Side-chain choices in a minibinder for an organic solvent tolerance-like domain

The starting design is an 86-residue minibinder that sits along a strand of its target, an organic solvent tolerance-like N-terminal domain-containing protein from Gammaproteobacteria. All structures and binding outcomes here are computed, and none is measured.

Target: MLYRLFFLLLPFFVFSQEYEIKSSSVEIDTDSNKLIYTGDVVFSSDDVTFEADRLVILQENEEFIAVGTPIKLTYIENGETILGVSSNLKMISGIIELYNDAQLIRSDTKIISESIKINLNND

Starting design: EEEKKEKFKLPLKIKYNGKTINAILRLDEDGNLSLDLDESDKEDAEDIAQKVLTRFGPHLPGFRAKDAKLLFKYNEEKNRWSVKVQ

Folding the sequences together gives this model.
């Protein structure tokens, strides 16, 4: 049977981590299992790009926590560039929450809320 | 993926057992990743490198899932450890 060929094709590509983070400084805290990026932080992935002043990654649950003045986020939905703005960002499991003065801006609409959630898993 | 394949140096601060250790993460033009640690104690250097590269490696630039083995070399001139990822 061809089970071994299917094994080679499936699982490895699903677990690829395809993002990049740039900043002025990087700290790795092995005591609390955190990565801390500070200064002109830029997160970039296939799905989303955002800018922040500081980004903390909690390694244990892969939670991203950012603060900015403001955070500026962009993502593409159905060929349209969507802008997000807030003071704070949290990302876990493909769900992004923009909070504290959150806005989502398209070409012809603006949503303003205390909190806005963006689900990248559904596109 | 990827973009620019030049050598880079990334200064890191590593908190380990309540102290801060300076390090430099390097990527050479062949794609080999290495970590230079400002730590002379071999057992600490091994523990630090293992934690940093295996736990946090996926979040660091230049790290790929294929990087599986750590090779330790002591630099006698600088009195510190260098770790290569293969």
């Amino acid at each position: 049977m061809l089970y071994r060929l299917f094994f080679l094709l499936l699982p490895f590509f699903v677990f690829s981590q395809e993002y990049e983070i740039k900043s002025s400084s990087v700290e790795i805290d092995t005591d609390s299992n955190k990565l801390i990026y500070t200064g002109d932080v830029v997160f970039s992935s296939d799905d989303v790009t955002f800018e922040a002043d500081r980004l903390v990654i909690l390694q244990e649950n892969e939670e991203f926590i950012a603060v900015g003045t403001p955070i500026k986020l962009t993502y593409i939905e159905n060929g349209e560039t969507i802008l997000g703005v807030s003071s704070n960002l949290k990302m876990i499991s493909g769900i992004i929450e923009l909070y504290n003065d959150a806005q989502l801006i398209r070409s012809d609409t603006k949503i303003i809320s205390e909190s806005i959630k963006i689900n990248l898993n559904n596109d | 993926e990827e973009e620019k394949k030049e050598k880079f140096k990334l200064p890191l601060k590593i908190k380990y057992n309540g102290k801060t250790i300076n390090a430099i993460l390097r990527l050479d033009e062949d794609g080999n990743l290495s970590l230079d640690l400002d730590e002379s104690d071999k057992e600490d250097a091994e523990d630090i490198a293992q934690k940093v590269l295996t736990r946090f490696g996926p979040h660091l630039p230049g790290f790929r899932a294929k990087d599986a083995k750590l090779l330790f070399k002591y630099n006698e001139e600088k009195n510190r450890w260098s770790v290569k990822v293969q």

The binder's first strand pairs with the target through backbone hydrogen bonds, Lys13 to target Val26 and Ile28, and Lys15 to target Ile28 and Thr30. Binder Asn17 and Gly18 add backbone bonds to target Asp31. From the binder's first helix, Phe56 covers a patch including target Ile28 and Leu35, while His59 lies against target Leu35 and Ile57. Every substitution is in the binder, and each candidate is built on and compared with the current lead, initially this design.

1. How does p.Asp44Leu + p.Phe56Tyr change predicted affinity? Prediction: it probably rises, and both substitutions carry forward. Binder Tyr56 keeps most of phenylalanine's packing, including target Ile28 and Leu35, and adds a hydrogen bond to target Asn33, which binder Arg55 releases. Tyrosine plausibly suits a greasy patch with a polar rim. Binder Leu10 and Pro11 also engage target Ser25 and Val26, respectively. Helix position 44 has no steady target contact either way, but may share the credit.

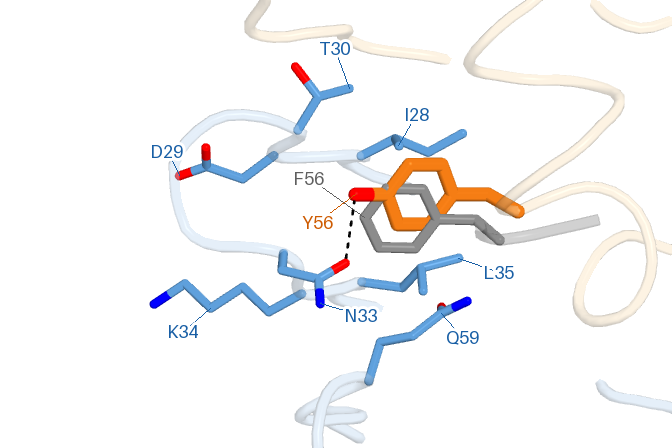
p.Phe56Tyr near target Ile28, Asn33 and Leu35, with the old side chain gray, the new one orange and target residues blue. The close-ups each come from a single predicted structure, whose polar contacts are dashed; the text follows the consensus of the predictions, so the two can differ.

2. Could p.Leu12Ile + p.Lys15His + p.Arg55Tyr weaken the modelled interaction? Prediction: unlikely; it should stay similar, so the lead is unchanged. On the binder's first strand, Ile12 adds target Ile28 to its packing on Val26, and His15 gains a hydrogen bond to target Glu27. Backbone bonds from binder positions 15 and 55 persist, which may matter more than these additions.

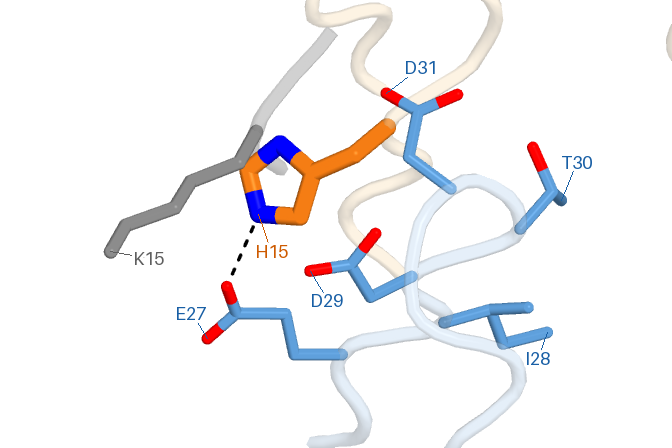
p.Lys15His beside target Glu27, Ile28, Asp29 and Thr30.

3. Claim: p.Ser34Thr + p.His59Tyr + p.Ala68Leu is predicted to bind better than the current lead. Agree or disagree? Prediction: agree, and all three carry forward. Binder Tyr59 still packs on target Leu35 and Ile57, adds target Gln59, and trades histidine's hydrogen bond with target Tyr19 for one with Glu62. Its longer reach may help. Binder strand position 34 and loop position 68 make no lasting target contact, though their contribution cannot be separated out.

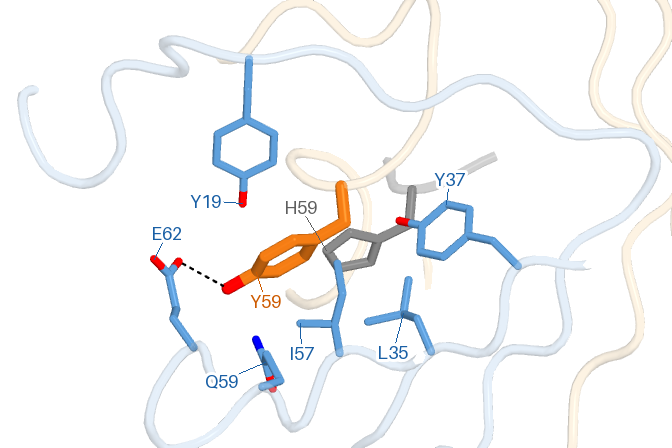
p.His59Tyr among target Tyr19, Leu35, Ile57 and Glu62.

4. Is p.Val52Ile + p.Tyr56Phe + p.Pro61Ile expected to harm or help binding? Prediction: very harmful, apparently, and the set is dropped. The binder can no longer be placed reliably, so its new contacts are unknown. In the lead, binder Val52 grazes target Ile28, and binder Pro61 grazes target Glu20 and Ile21. Since the starting design accommodates Phe56, crowding at helix position 52 or loss of the loop's rigid proline seems the likelier cause.

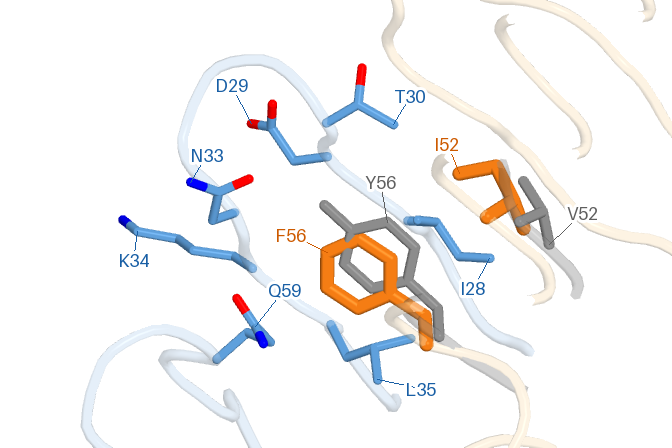
p.Tyr56Phe and p.Val52Ile near target Ile28, Thr30 and Leu35.

5. True or false: p.Ile24Thr + p.Glu39Val + p.Gln50Tyr weakens predicted binding. Prediction: false, it strengthens it, and this candidate becomes the lead. The three positions, in a binder strand, loop and helix, lack steady target contacts before and after. Binder Tyr56 regains packing on target Asn33, while binder Arg55 loses its backbone bond to target Gln59. These small shifts do not explain the gain.

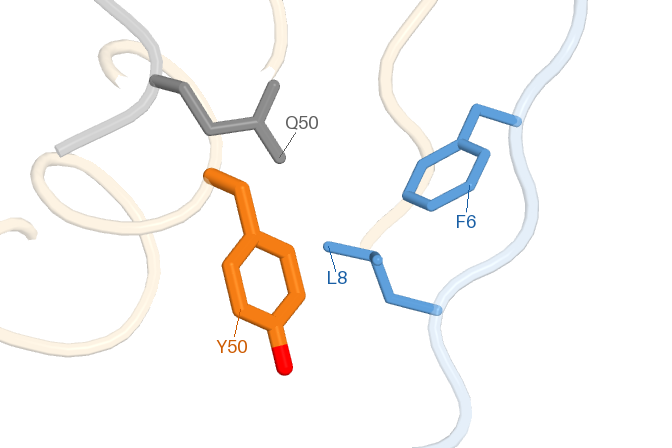
p.Gln50Tyr with target Phe6 and Leu8.

6. How does p.Lys13Arg + p.Tyr50Glu + p.Lys73His affect computed affinity? Prediction: it probably stays level, and the lead stands. Binder Arg13 retains lysine's strand pairing and adds a salt bridge to target Glu27, while binder positions 50 and 73 stay clear of the interface. A salt bridge competing with water often yields little, which may apply here.

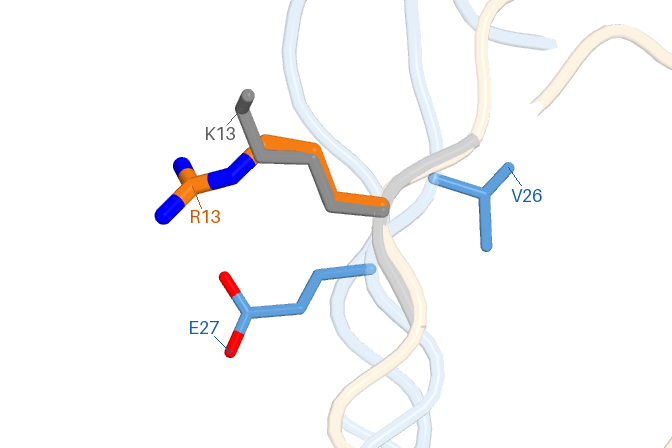
p.Lys13Arg beside target Val26 and Glu27.

7. Could p.Leu68Met + p.Leu71Phe weaken the predicted interaction? Prediction: unlikely; it should be much the same, and neither is kept. These positions, in a binder loop and its fourth strand, stay hydrophobic and hold no steady contact with the target in either form.

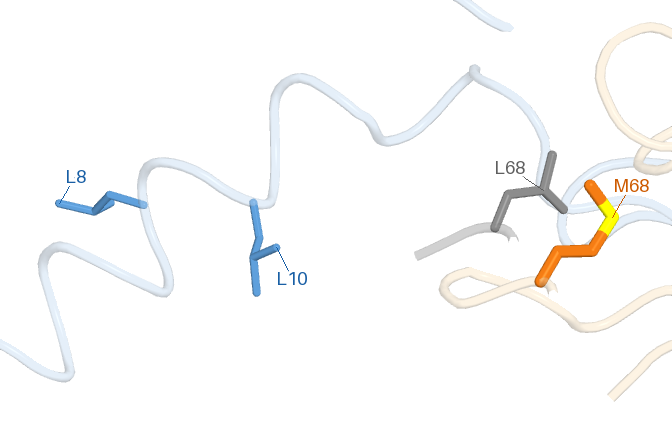
p.Leu68Met with target Leu8 and Leu10.

8. Claim: p.Lys42Tyr + p.Tyr50Trp has higher predicted affinity than the current lead. Agree or disagree? Prediction: disagree; it is about equal, so the lead remains. The binder settles somewhat differently, but neither helix position has a lasting target contact before or after. The added aromatic surface apparently finds no partner.

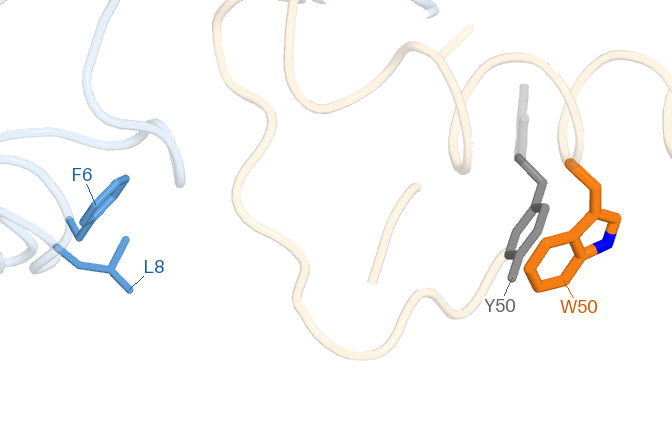
p.Tyr50Trp with target Phe6 and Leu8.

9. Is p.Lys15Tyr + p.Pro58Trp + p.Leu60Tyr harmful or helpful to modelled binding? Prediction: severely harmful, it seems, and all are discarded. Binder Tyr15 keeps the strand pairing and adds a hydrogen bond to target Glu27, but the binder moves. Its Trp58, replacing a proline that only brushes target Gln17, packs on target Ile28 and Leu35. Binder Tyr56 loses both those contacts, and loop residue Tyr60 loses leucine's hold on target Ile28. The bulky tryptophan may displace better-fitting side chains.

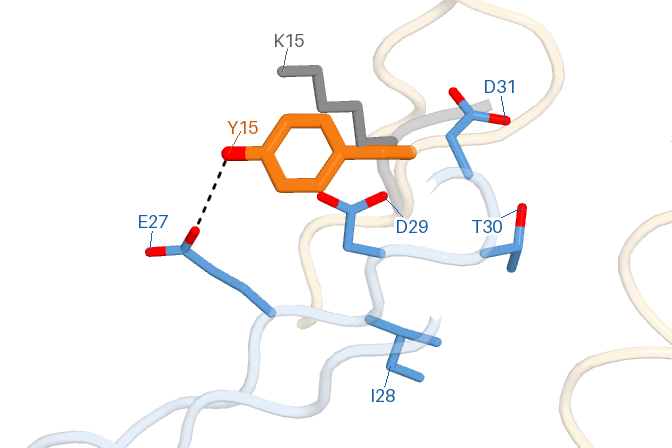
p.Lys15Tyr beside target Glu27, Ile28, Asp29 and Thr30.

10. True or false: p.Tyr16Pro + p.Tyr56Gln + p.Lys69Met lowers predicted affinity. Prediction: true, by a wide margin, and the lead stays. Binder Gln56 hydrogen-bonds to target Gln59 but gives up tyrosine's contacts with target Thr30 and Asn33. Binder position 16 still only skims the target, yet proline fits strands poorly, and nearby Gly18 loses its bond to target Asp31. Either the missing ring or a distorted strand could be responsible. Binder position 69 remains outside the interface.

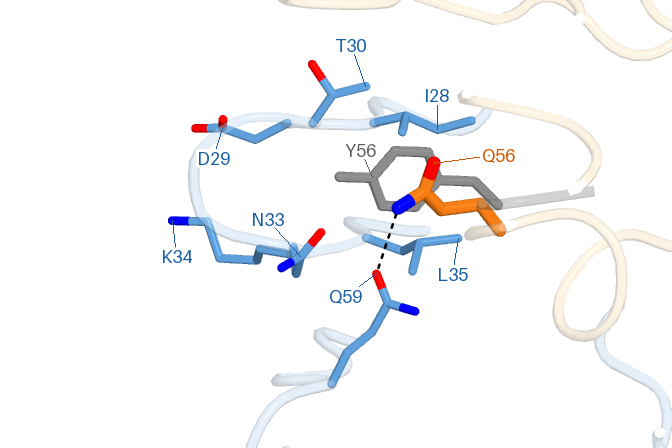
p.Tyr56Gln near target Ile28, Thr30, Asn33, Leu35 and Gln59.

11. How does p.Pro11Glu + p.Lys51Glu change modelled affinity? Prediction: it probably falls, so neither is adopted. Binder Glu11 loses proline's backbone bond to target Val26, and binder Leu10 leaves target Ser25. On the binder's helix, Glu51 packs on target Thr30 as lysine does. New hydrogen bonds from binder Arg55 evidently do not compensate. A frayed strand pairing may be the cause, as may negative charge near target Glu27, Asp29 and Asp31.

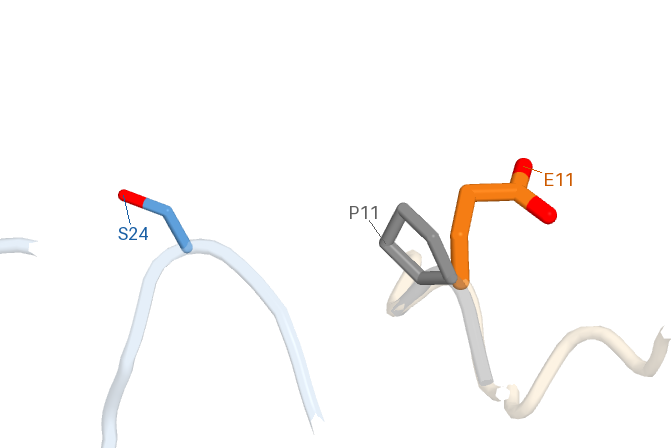
p.Pro11Glu with target Ser24.

12. Could p.Ile14Gln + p.Lys69Tyr weaken the computed interaction? Prediction: yes, probably greatly, and both are set aside. Binder Ile14 lightly touches target Ile28 and Thr30, Gln14 brushes only the former, and binder position 69 has no steady contact either way. Such small differences do not explain the drop. A polar residue may unsettle hydrophobic packing behind the paired strand, although binder Lys69 is also replaced both here and in candidate 10.

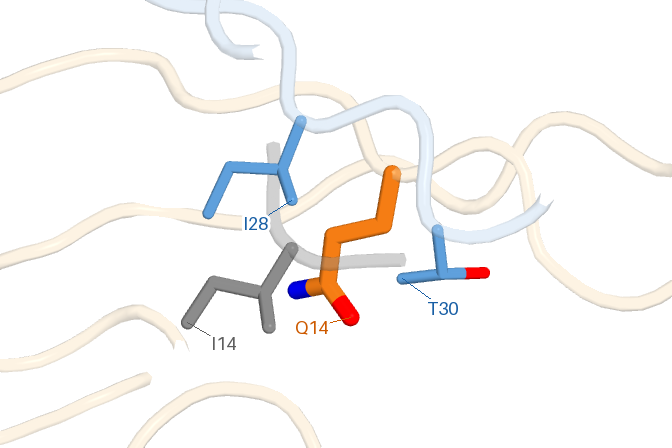
p.Ile14Gln near target Ile28 and Thr30.

13. Claim: p.Tyr59Glu + p.Leu60Phe + p.Leu70Tyr is expected to outbind the current lead. Agree or disagree? Prediction: disagree; it binds far worse and is dropped. Binder Glu59 engages target Tyr19 and keeps Leu35, but loses target Tyr37, Ile57, Gln59 and Glu62. An acid plausibly fits badly between hydrophobic residues and another acid. Binder Phe60 still packs on target Ile28, and position 70 stays off the interface. The binder also shifts, breaking its Pro11 bond to target Val26.

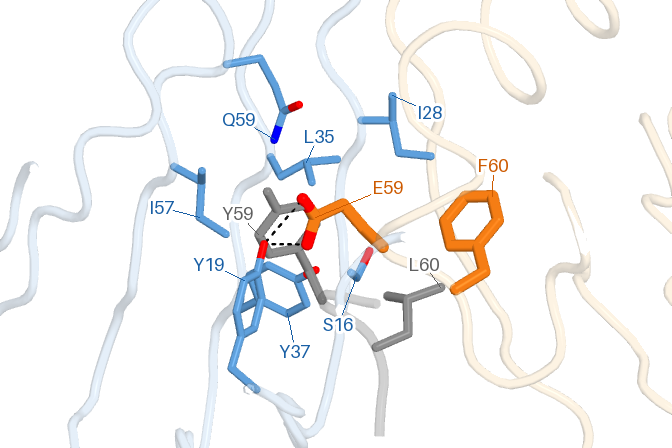
p.Tyr59Glu and p.Leu60Phe among target Tyr19, Ile28, Leu35 and Ile57.

14. Is p.Tyr59Asn + p.Leu60Tyr predicted to harm or help binding? Prediction: strongly harmful, apparently, and the lead holds. The binder repositions, its Asn59 retains none of tyrosine's steady contacts, and its Tyr60 leaves target Ile28 to graze Val26. Asparagine may be too short and polar to span the site, and tyrosine too bulky for leucine's place.

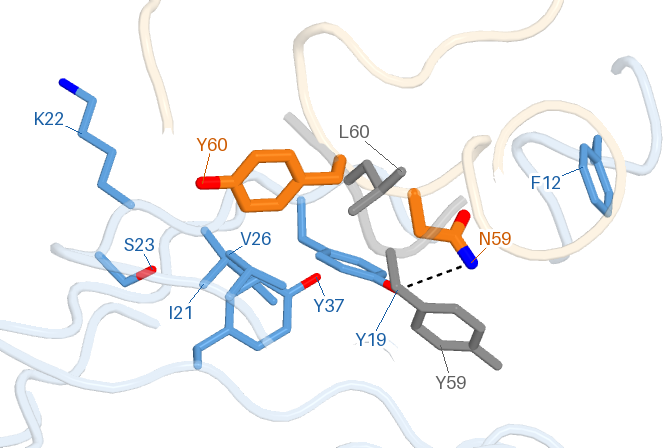
p.Tyr59Asn and p.Leu60Tyr with target Tyr19, Val26 and Tyr37.

15. True or false: p.Asn17Ile + p.Tyr50Leu + p.Tyr59Trp makes a weaker predicted binder. Prediction: true, and none is retained. Binder Trp59 extends tyrosine's packing to target Tyr19 and Phe64 but loses the hydrogen bond to target Glu62. Binder Leu50 newly meets target Phe6 and Leu8, and Ile17 keeps the backbone bond to target Asp31. The broader contact does not account for the decline. The lost polar bond, or isoleucine straining a loop suited to asparagine, might.

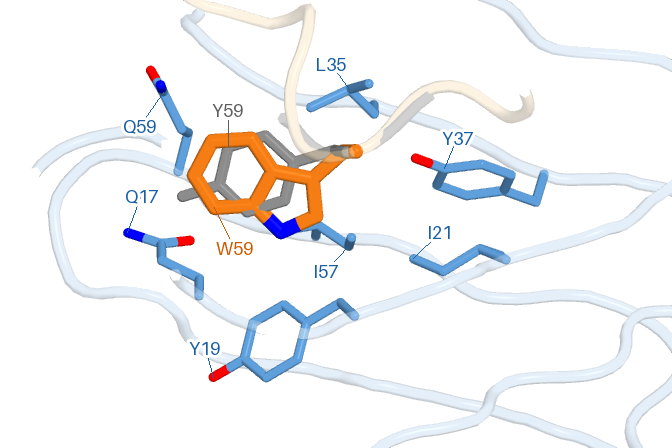
p.Tyr59Trp among target Tyr19, Leu35, Tyr37 and Ile57.

16. How does p.Tyr16Phe + p.Glu46Asp + p.Tyr74Arg alter predicted affinity? Prediction: probably hardly at all, leaving the lead in place. The binder shifts, but its Phe16 skims target Thr30 and Asp31 just as tyrosine does, suggesting the hydroxyl is dispensable. Binder positions 46 and 74 have no steady target contact in either version.

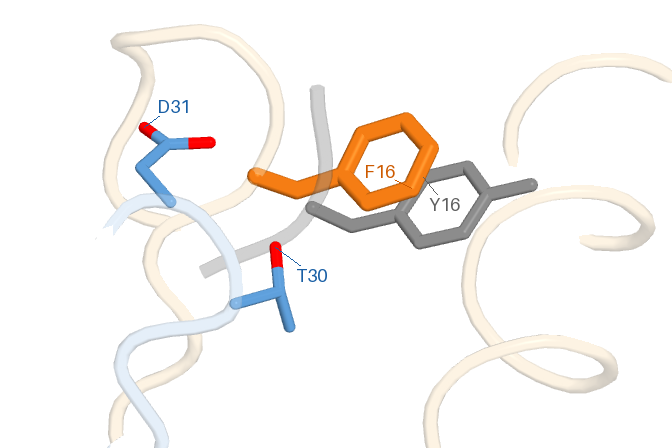
p.Tyr16Phe near target Thr30 and Asp31.

17. Could p.Tyr56Phe + p.Tyr59Lys weaken the modelled interaction? Prediction: unlikely; it should stay similar, and the lead keeps both tyrosines. Binder Phe56 covers the same patch without the hydrogen bond to target Asn33. Binder Lys59 packs on target Tyr19, Leu35 and Ile57, hydrogen-bonds to target Gln59 and forms a salt bridge with target Glu62. Its long hydrocarbon stem and charged tip seem able to stand in for tyrosine's ring and hydroxyl.

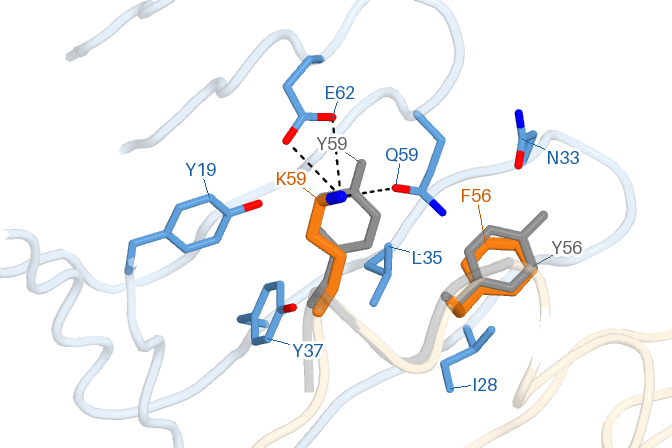
p.Tyr56Phe and p.Tyr59Lys among target Ile28, Asn33, Leu35 and Glu62.

18. Claim: p.Lys51Pro + p.Tyr74Phe improves on the current lead's predicted binding. Agree or disagree? Prediction: disagree; it is roughly equal and is not adopted. Binder Pro51 gives up lysine's packing on target Thr30, and position 74 remains clear of the target. That contact appears peripheral, and even a helix-disrupting residue seems tolerated here.

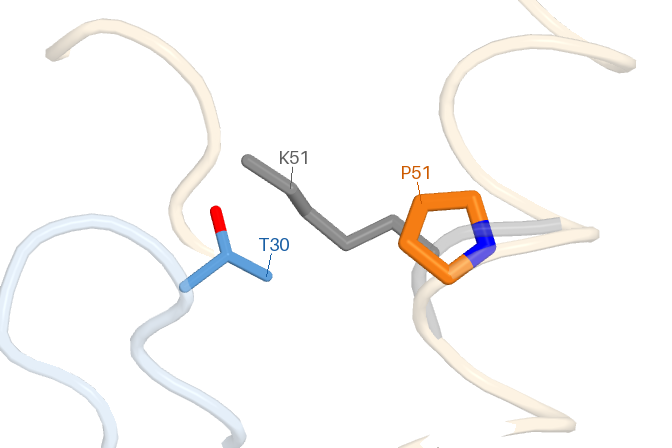
p.Lys51Pro near target Thr30.

The best design overall is candidate 5, which also carries the substitutions of candidates 1 and 3. It is predicted to bind far better than the starting design, with a confidently modelled interface.

Final design: EEEKKEKFKLPLKIKYNGKTINATLRLDEDGNLTLDLDVSDKELAEDIAYKVLTRYGPYLPGFRAKDLKLLFKYNEEKNRWSVKVQ

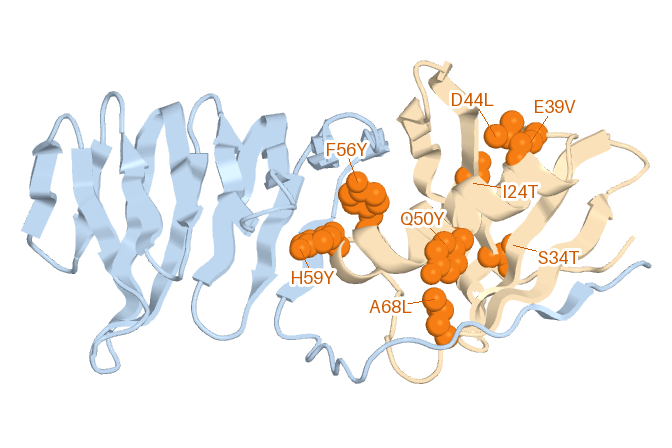
The final complex, with the target pale blue, the binder pale orange and side chains that differ from the start as orange spheres.

What does this target want from a binder? The predictions favor an intact strand pairing, with binder Pro11, Lys13 and Lys15 bonded along the backbone of target Val26 to Thr30, followed by a loop meeting target Asp31. Binder positions 13 and 15 accept arginine and histidine, but extra bonds to target Glu27 bring no evident gain.

Beside that strand, the predictions favor an aromatic ring at binder position 56, tyrosine or phenylalanine, over target Ile28 and Leu35. Binder position 59 does best with a long side chain that packs on target Leu35 and Ile57 and offers a hydrogen-bond donor or positive charge to target Glu62, as tyrosine and lysine do. Leucine is the safest choice at binder position 60, against target Ile28.

Because substitutions always come in groups, the cautions are inferences. In the binder, the predictions argue against proline or glutamine within the pairing strand at 16 and 14, acids at 11 and 51, glutamine at 56, glutamate, asparagine or tryptophan at 59, aromatics at 60, and disturbing Val52, Pro58, Pro61 or Lys69. They favor preserving this fit over simply adding contacts.